Q: The target is a dienelactone hydrolase domain-containing protein from Gammaproteobacteria.

Target sequence: MHYLLVADIFGRTKALENIAAELTTITTTSVTTVDIIDPYQAQMLDFNNEADAYAYFTTEVGLAAYTEQLLQRLLMQTTPVTLIGFSVGAAAVWQLSSHKQLTKVVAATCFYGSQIRYHLDIQPAFPLQLIFPAQEPHFSVSELIRQLAGRANVSIQQVKYLHGFMNRHSDNYDAASCRSFIKELSNE

Starting binder: MRFLNMSREEFIEYFDELYELLQEWVRSNDDGEFDADEVKEYLAEKLGLSSEDVDLLYEEFVEFFDF

Backbone model:
């Protein structure tokens, strides 16, 4: 089993590396490899806050370039891969999920991808789970879920947690839910 | 679309503060339902802004919170 974690605007962090390590540890019955793709070429930039990360990401990268980086990475994939995206990384996964040439992508899980609401014309070519928070300060999560409901390949779960609940460095982190989702992801 | 003539450094400092205000609003919102007018009213009160200024600020925030 091979997992590719698609980072948020904070990029590669110790929190994300810990998720990768836990996915490896839980899968004791087979060989599992876990890789990380991030917007900053594996540099750990250690941003102080969301505003710093946002300013850097939007100036130096942008969602379109990040999505293109993910596309190029996936076009080189030679073995089956499961994608796990967080925030902006979830949006990148969603945008590519209709891409016919990505024959090695077997499944995806997208955590709190707010920009998915701008790409409602996407029909995923593989099983894809959307995990949304209880609410966001800038749009109706319940309305987005209604707009996405009923699509082939798409399953949706709204949780009682907030944006960033999978990130140990977030004030919204929830350890029990994070462990539960890591177990669920490893059973794929 | 820009809120006023902000330099990049001014944007970072100001939006870090605004990020925390909106997280506080989300955590305190009992209904769990989104209402843009309630969010704007909250921001206007906390920042001492006119409704026109809050509308412009809110448009900048929507993009910021998508990440």
């Amino acid at each position: 089993m091979h997992y590719l974690l698609v980072a948020d605007i904070f990029g590669r962090t110790k929190a994300l590396e810990n998720i990768a390590a836990e996915l490896t540890t839980i899968t004791t019955t087979s060989v599992t490899t876990v890789d990380i793709i991030d917007p900053y070429q594996a540099q750990m930039l250690d941003f102080n806050n969301e505003a710093d990360a946002y300013a850097y990401f939007t100036t130096e990268v942008g969602l379109a370039a990040y999505t293109e980086q993910l596309l190029q990475r996936l076009l080189m994939q030679t073995t089956p891969v499961t994608l796990i995206g967080f925030s902006v990384g979830a949006a990148a996964v969603w945008q590519l999920s209709s891409h016919k040439q990505l024959t090695k992508v077997v499944a995806a899980t997208c955590f709190y991808g707010s920009q998915i609401r701008y790409h409602l014309d996407i029909q995923p070519a593989f099983p894809l789970q959307l995990i949304f928070p209880a609410q966001e300060p800038h749009f109706s999560v319940s309305e987005l879920i209604r707009q996405l409901a009923g699509r082939a390949n798409v399953s949706i779960q709204q949780v009682k947690y907030l944006h960033g609940f999978m990130n140990r460095h977030s004030d919204n982190y929830d350890a029990a839910s994070c462990r539960s989702f890591i177990k669920e992801l490893s059973n794929e | 679309m820009r809120f006023l003539n902000m330099s990049r450094e001014e944007f970072i400092e100001y939006f870090d503060e605004l990020y925390e205000l909106l997280q506080e609003w989300v955590r305190s919102n009992d209904d769990g339902e989104f209402d843009a007018d309630e969010v704007k009213e909250y921001l206007a009160e906390k920042l001492g802004l006119s409704s026109e200024d809050v509308d412009l600020l809110y448009e900048e925030f929507v993009e910021f919170f998508d990440f």

A: All structures and binding effects here are predicted, not measured.

Q: What is the expected affinity change for the binder's E63L/D66W/F67H variant?

A: A decrease. In the third helix, D66 forms a salt bridge with target R117 and hydrogen-bonds to Y118 and H138. Tryptophan, being uncharged, keeps only the H138 bond among these. At the binder's tip, H67 gives up target I9, and L63 finds no steady partner. The lost bridge may matter, but the substitutions' effects cannot be separated.

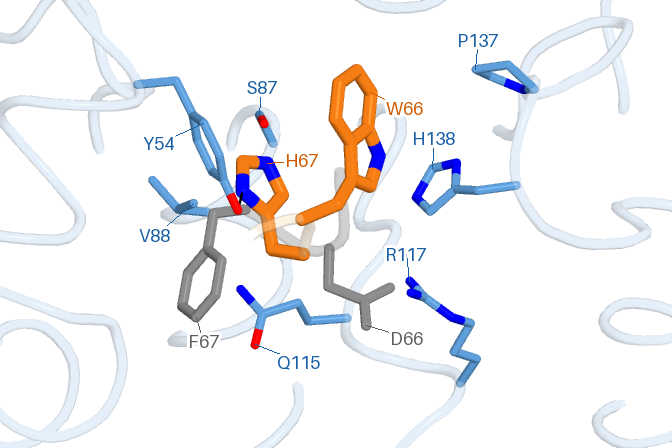
F67H and D66W near target Y54, R117 and H138, with old side chains gray, new ones orange and target residues blue. The close-ups each come from a single predicted structure, whose polar contacts are dashed; the discussion ignores those that don't recur across predictions.

Q: Would F65N be a predicted gain or loss for binding?

A: A gain, so it is carried forward. F65 lies against target P137 and H138, whereas the smaller, polar asparagine only grazes Y54 and H138. Binder F61 now reaches P137, so removing one ring may make room for another.

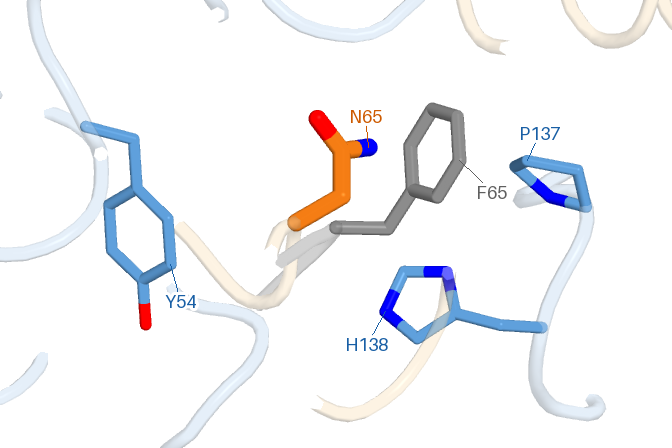
F65N beside target Y54, P137 and H138.

Q: With N65 in place, is modelled complex formation favoured or disfavoured by F34Y?

A: Strongly disfavoured. F34, in a binder loop, covers the target loop from P137 to S140, while tyrosine retains only P137. Its added hydroxyl may be hard to accommodate there.

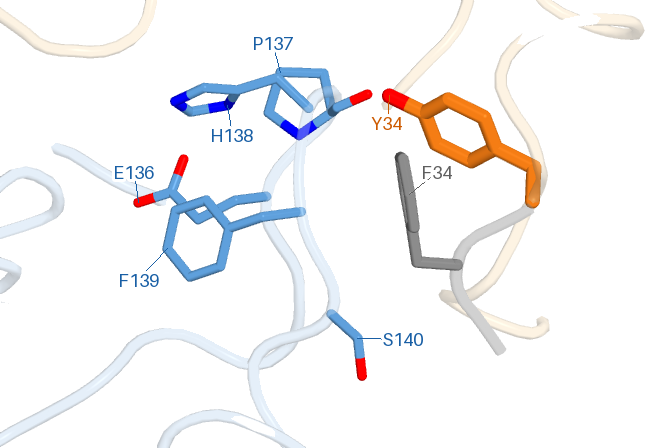
F34Y beside target P137, H138, F139 and S140.

Q: How is affinity expected to change with F67H alone?

A: It falls. F67 touches target I9, E50, Y54 and H163. Histidine keeps I9 and Y54, adds F57, T58 and V88, and bonds to S87 through its backbone. Contacts alone don't explain the decline, but this largely nonpolar pocket may prefer a less polar ring.

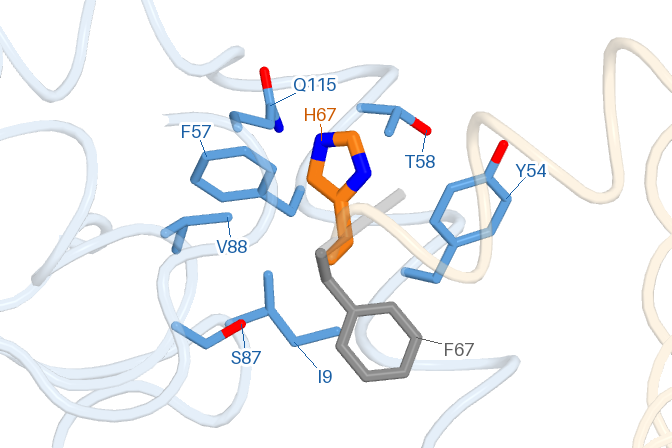
F67H among target I9, Y54, F57 and V88.

Q: Does F67N come out as a gain or a loss?

A: A large predicted loss. Asparagine meets target Y54, F57 and V88 and hydrogen-bonds to Q115, but leaves I9. A small amide is probably a poor replacement for phenylalanine's hydrophobic surface.

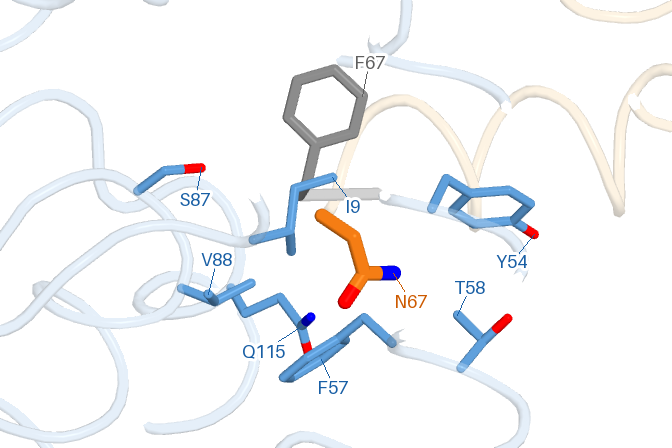
F67N near target I9, Y54 and Q115.

Q: Do the predictions favour or disfavour the complex with L22V/V26R/F64Y?

A: They favour it, making this the best design so far. In the first helix, V22 keeps leucine's contact with target P137, and R26 trades valine's packing on P137 and L162 for a hydrogen bond to the E136 backbone. In the third, F64 only brushes target Y54, whereas Y64 rests against A51 and Y54 and bonds to the A51 backbone. The new bonds plausibly help, but the pose also shifts, and no single substitution can take the credit.

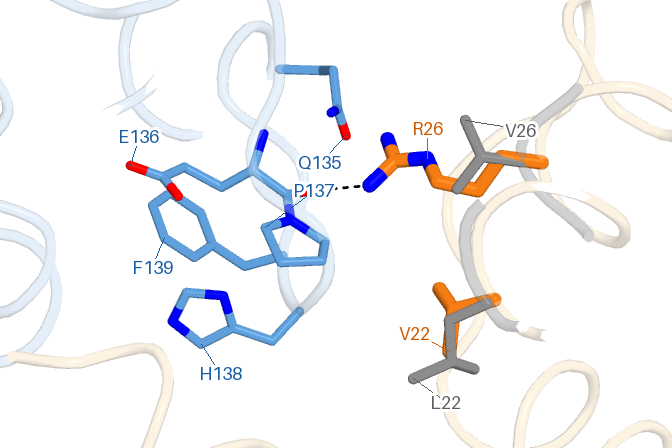
V26R and L22V beside target Q135, E136 and P137.

Q: Starting from that design, what affinity change is expected for E63S?

A: A decrease. Binder E63 leans on target Y54 and hydrogen-bonds to it. Serine hardly makes contact, and is probably too short to do either job.

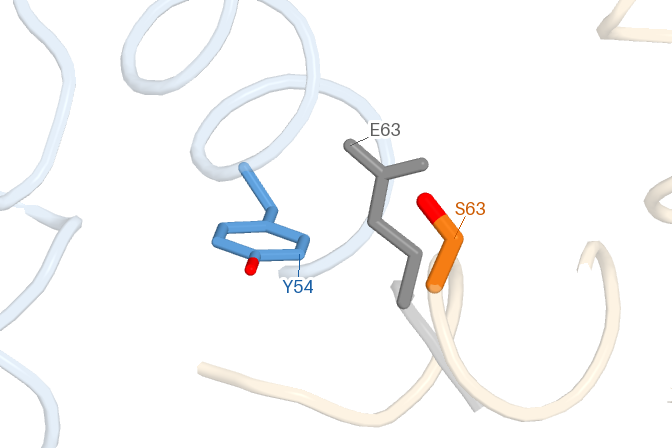
E63S beside target Y54.

Q: Would Q23N/Y64V/D66T mean a gain or a loss in the model?

A: A large loss, with no reliable placement of the binder. Beforehand, Q23 bonds to target Q135, Y64 to the A51 backbone, and D66 to R117, Y118 and H138. The substitutions remove length, a ring and a charge respectively, and which matters most is unclear.

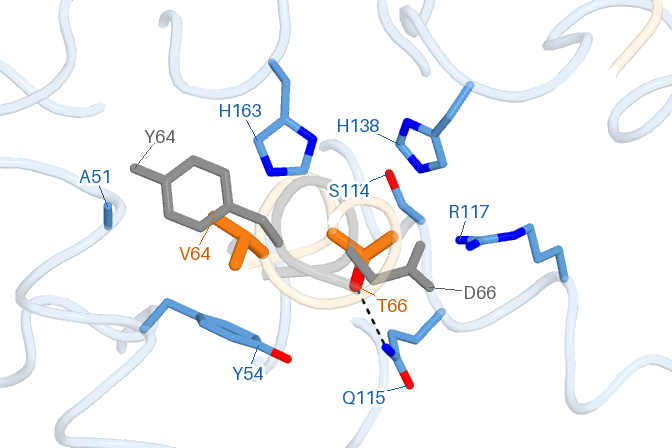
D66T and Y64V near target A51, Y54, R117 and H138.

Q: Is computed complex formation favoured or disfavoured by F34V?

A: Neither; it is about the same, and F34 stays. Valine keeps target H138 and F139 while letting go of S140. A smaller nonpolar side chain seems sufficient here.

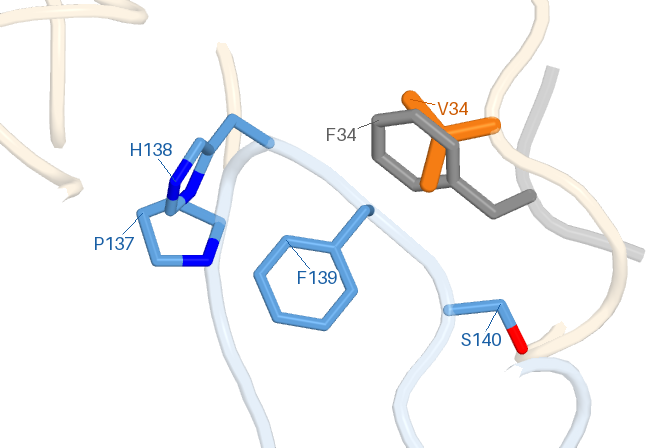
F34V beside target H138, F139 and S140.

Q: What should Q23A do to affinity?

A: It is predicted to lower it. Q23, on the binder's first helix, hydrogen-bonds to target Q135. Alanine cannot, and has no lasting contact, which suggests that this polar link is useful.

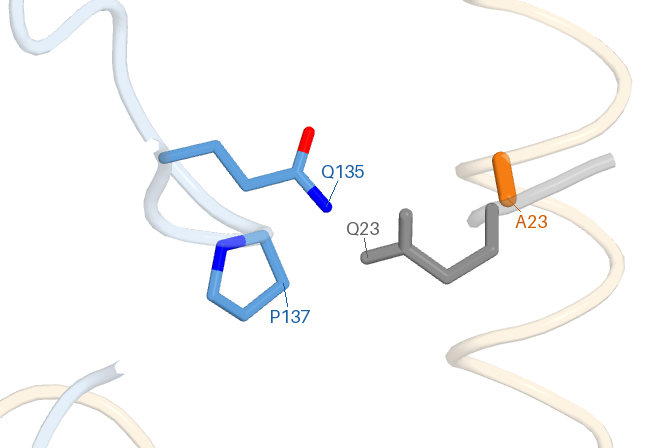
Q23A near target Q135 and P137.

Q: Is Y58T a predicted gain or loss?

A: A large loss. Y58, in the binder's third helix, only skims target H138, and threonine has no steady contact, which hardly explains the size of the effect. Binder V22 also loses target P137 and R26 its bond to E136, so the tyrosine may support the binder's shape.

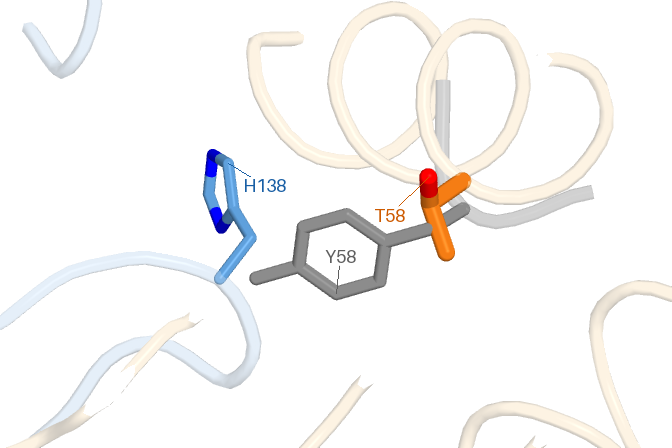
Y58T near target H138.

Q: Does the model favour or disfavour complex formation with M1G?

A: It favours it, and this becomes the best design so far. The binder's first residue touches target Y54 as methionine and has no regular partner as glycine. The contacts don't account for the improvement.

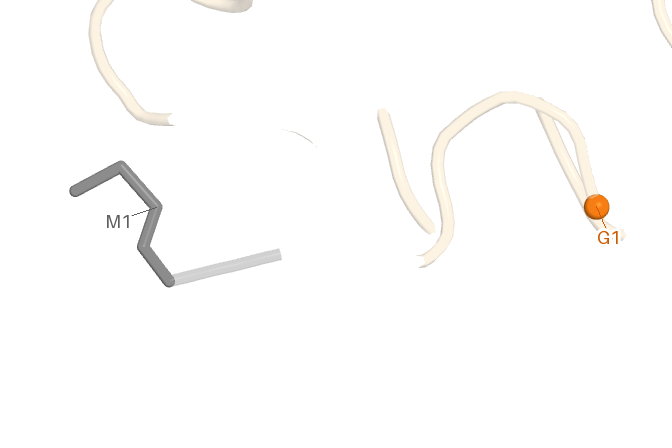
M1G, with no target residue close enough to be drawn.

Q: With G1 kept, what is the expected affinity change for I12V/F34Y/F67N?

A: A decrease. Shortening I12 in the first helix loosens its contact with target A51, and Y34 keeps H138 and F139 but not S140. N67 retains I9 and the backbone bond to S87, yet loses Y54, F57, T58 and V88. Any of these could contribute.

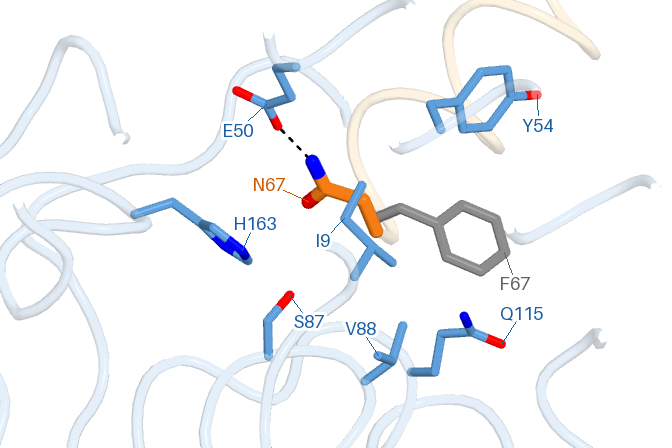
F67N near target I9, Y54, S87 and V88.

Q: Would F67N alone be a gain or a loss on this design?

A: A predicted loss. Asparagine keeps target Y54, F57 and V88 but loses I9, T58 and the S87 bond. Binder D31 also separates from target S140. Again, the pocket seems to prefer the larger, nonpolar ring.

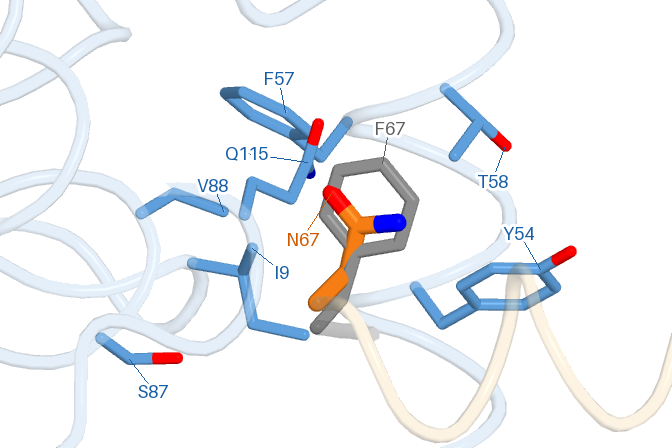
F67N among target I9, Y54, T58 and S87.

Q: Is the modelled complex now favoured or disfavoured by F34Y alone?

A: Disfavoured. Tyrosine keeps phenylalanine's contacts with target H138, F139 and S140 and even bonds to the P137 backbone. However, binder R26 loses its own bond to that backbone, and D31 loses its backbone bond to S140. The hydroxyl may disturb neighbouring interactions more than it helps.

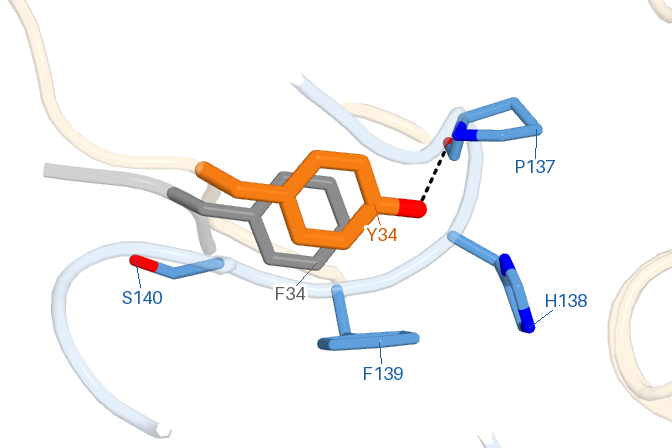
F34Y beside target P137, H138, F139 and S140.

Q: What change in affinity is expected from R26Y/Y64K/D66R?

A: A large decrease, and the predicted binding position is unreliable. The original R26 bonds to the target backbone at E136 and P137, Y64 sits against A51 and Y54, and D66 pairs with R117. Arginine at 66 could repel target R117, though that substitution is not isolated.

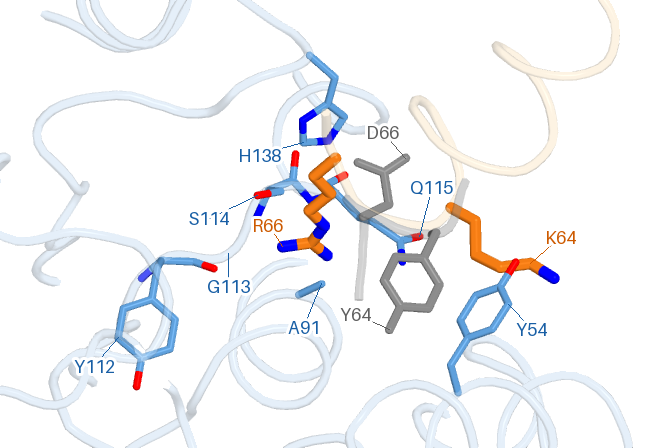
D66R and Y64K near target Y54, Q115 and H138.

Q: Would E60R/F61H/F67M be a computed gain or loss?

A: A loss. Binder position 60 is marginal to target Y54 with either charge, and H61 has only a faint version of F61's contact with P137. M67 keeps target I9, F57 and V88 but loses Y54 and T58. Weaker aromatic packing is a possible cause, at either position.

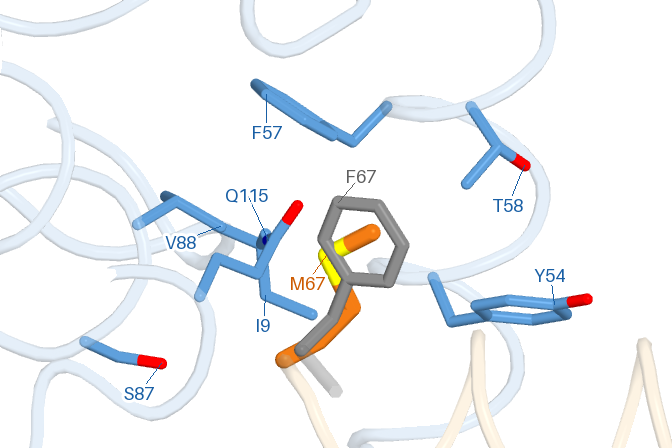
F67M among target I9, Y54, F57, T58 and V88.

Q: Which design is best overall?

A: The one carrying M1G/L22V/V26R/F64Y/F65N. It is predicted to bind far better than the start, with a confidently modelled interface.

Final binder: GRFLNMSREEFIEYFDELYELVQEWRRSNDDGEFDADEVKEYLAEKLGLSSEDVDLLYEEFVEYNDF

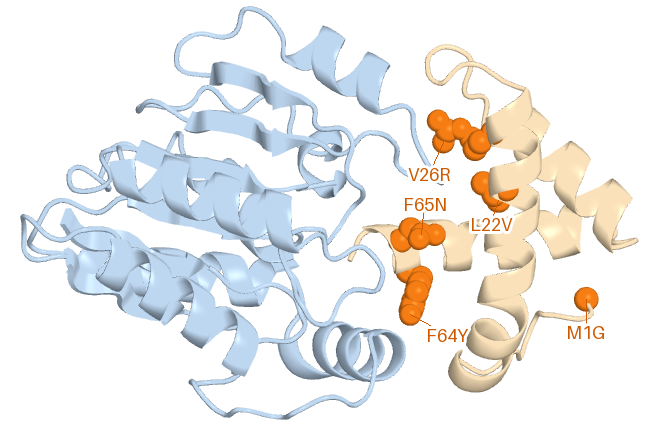
The final complex, with the target pale blue, the binder pale orange and side chains that differ from the start as orange spheres.

Q: What does this target want from a binder?

A: The predictions favour phenylalanine at binder position 67, in the pocket formed by target I9, Y54, F57, T58 and V88. Nearby, they favour a long polar side chain such as E63 against target Y54. Y64 against target A51 and the acidic D66 opposite R117 also look worth keeping, although both change only alongside other substitutions.

Along the target's Q135 to S142 stretch, the favoured design combines nonpolar contacts from binder V22, F34 and F61 with hydrogen bonds from Q23, R26 and D31. Valine also serves at 34, asparagine is preferred to phenylalanine at 65, and glycine to methionine at 1.

The predictions argue against histidine or asparagine at 67, tyrosine at 34, shortening Q23 or E63, and replacing Y58 with threonine, even though Y58 scarcely meets the target.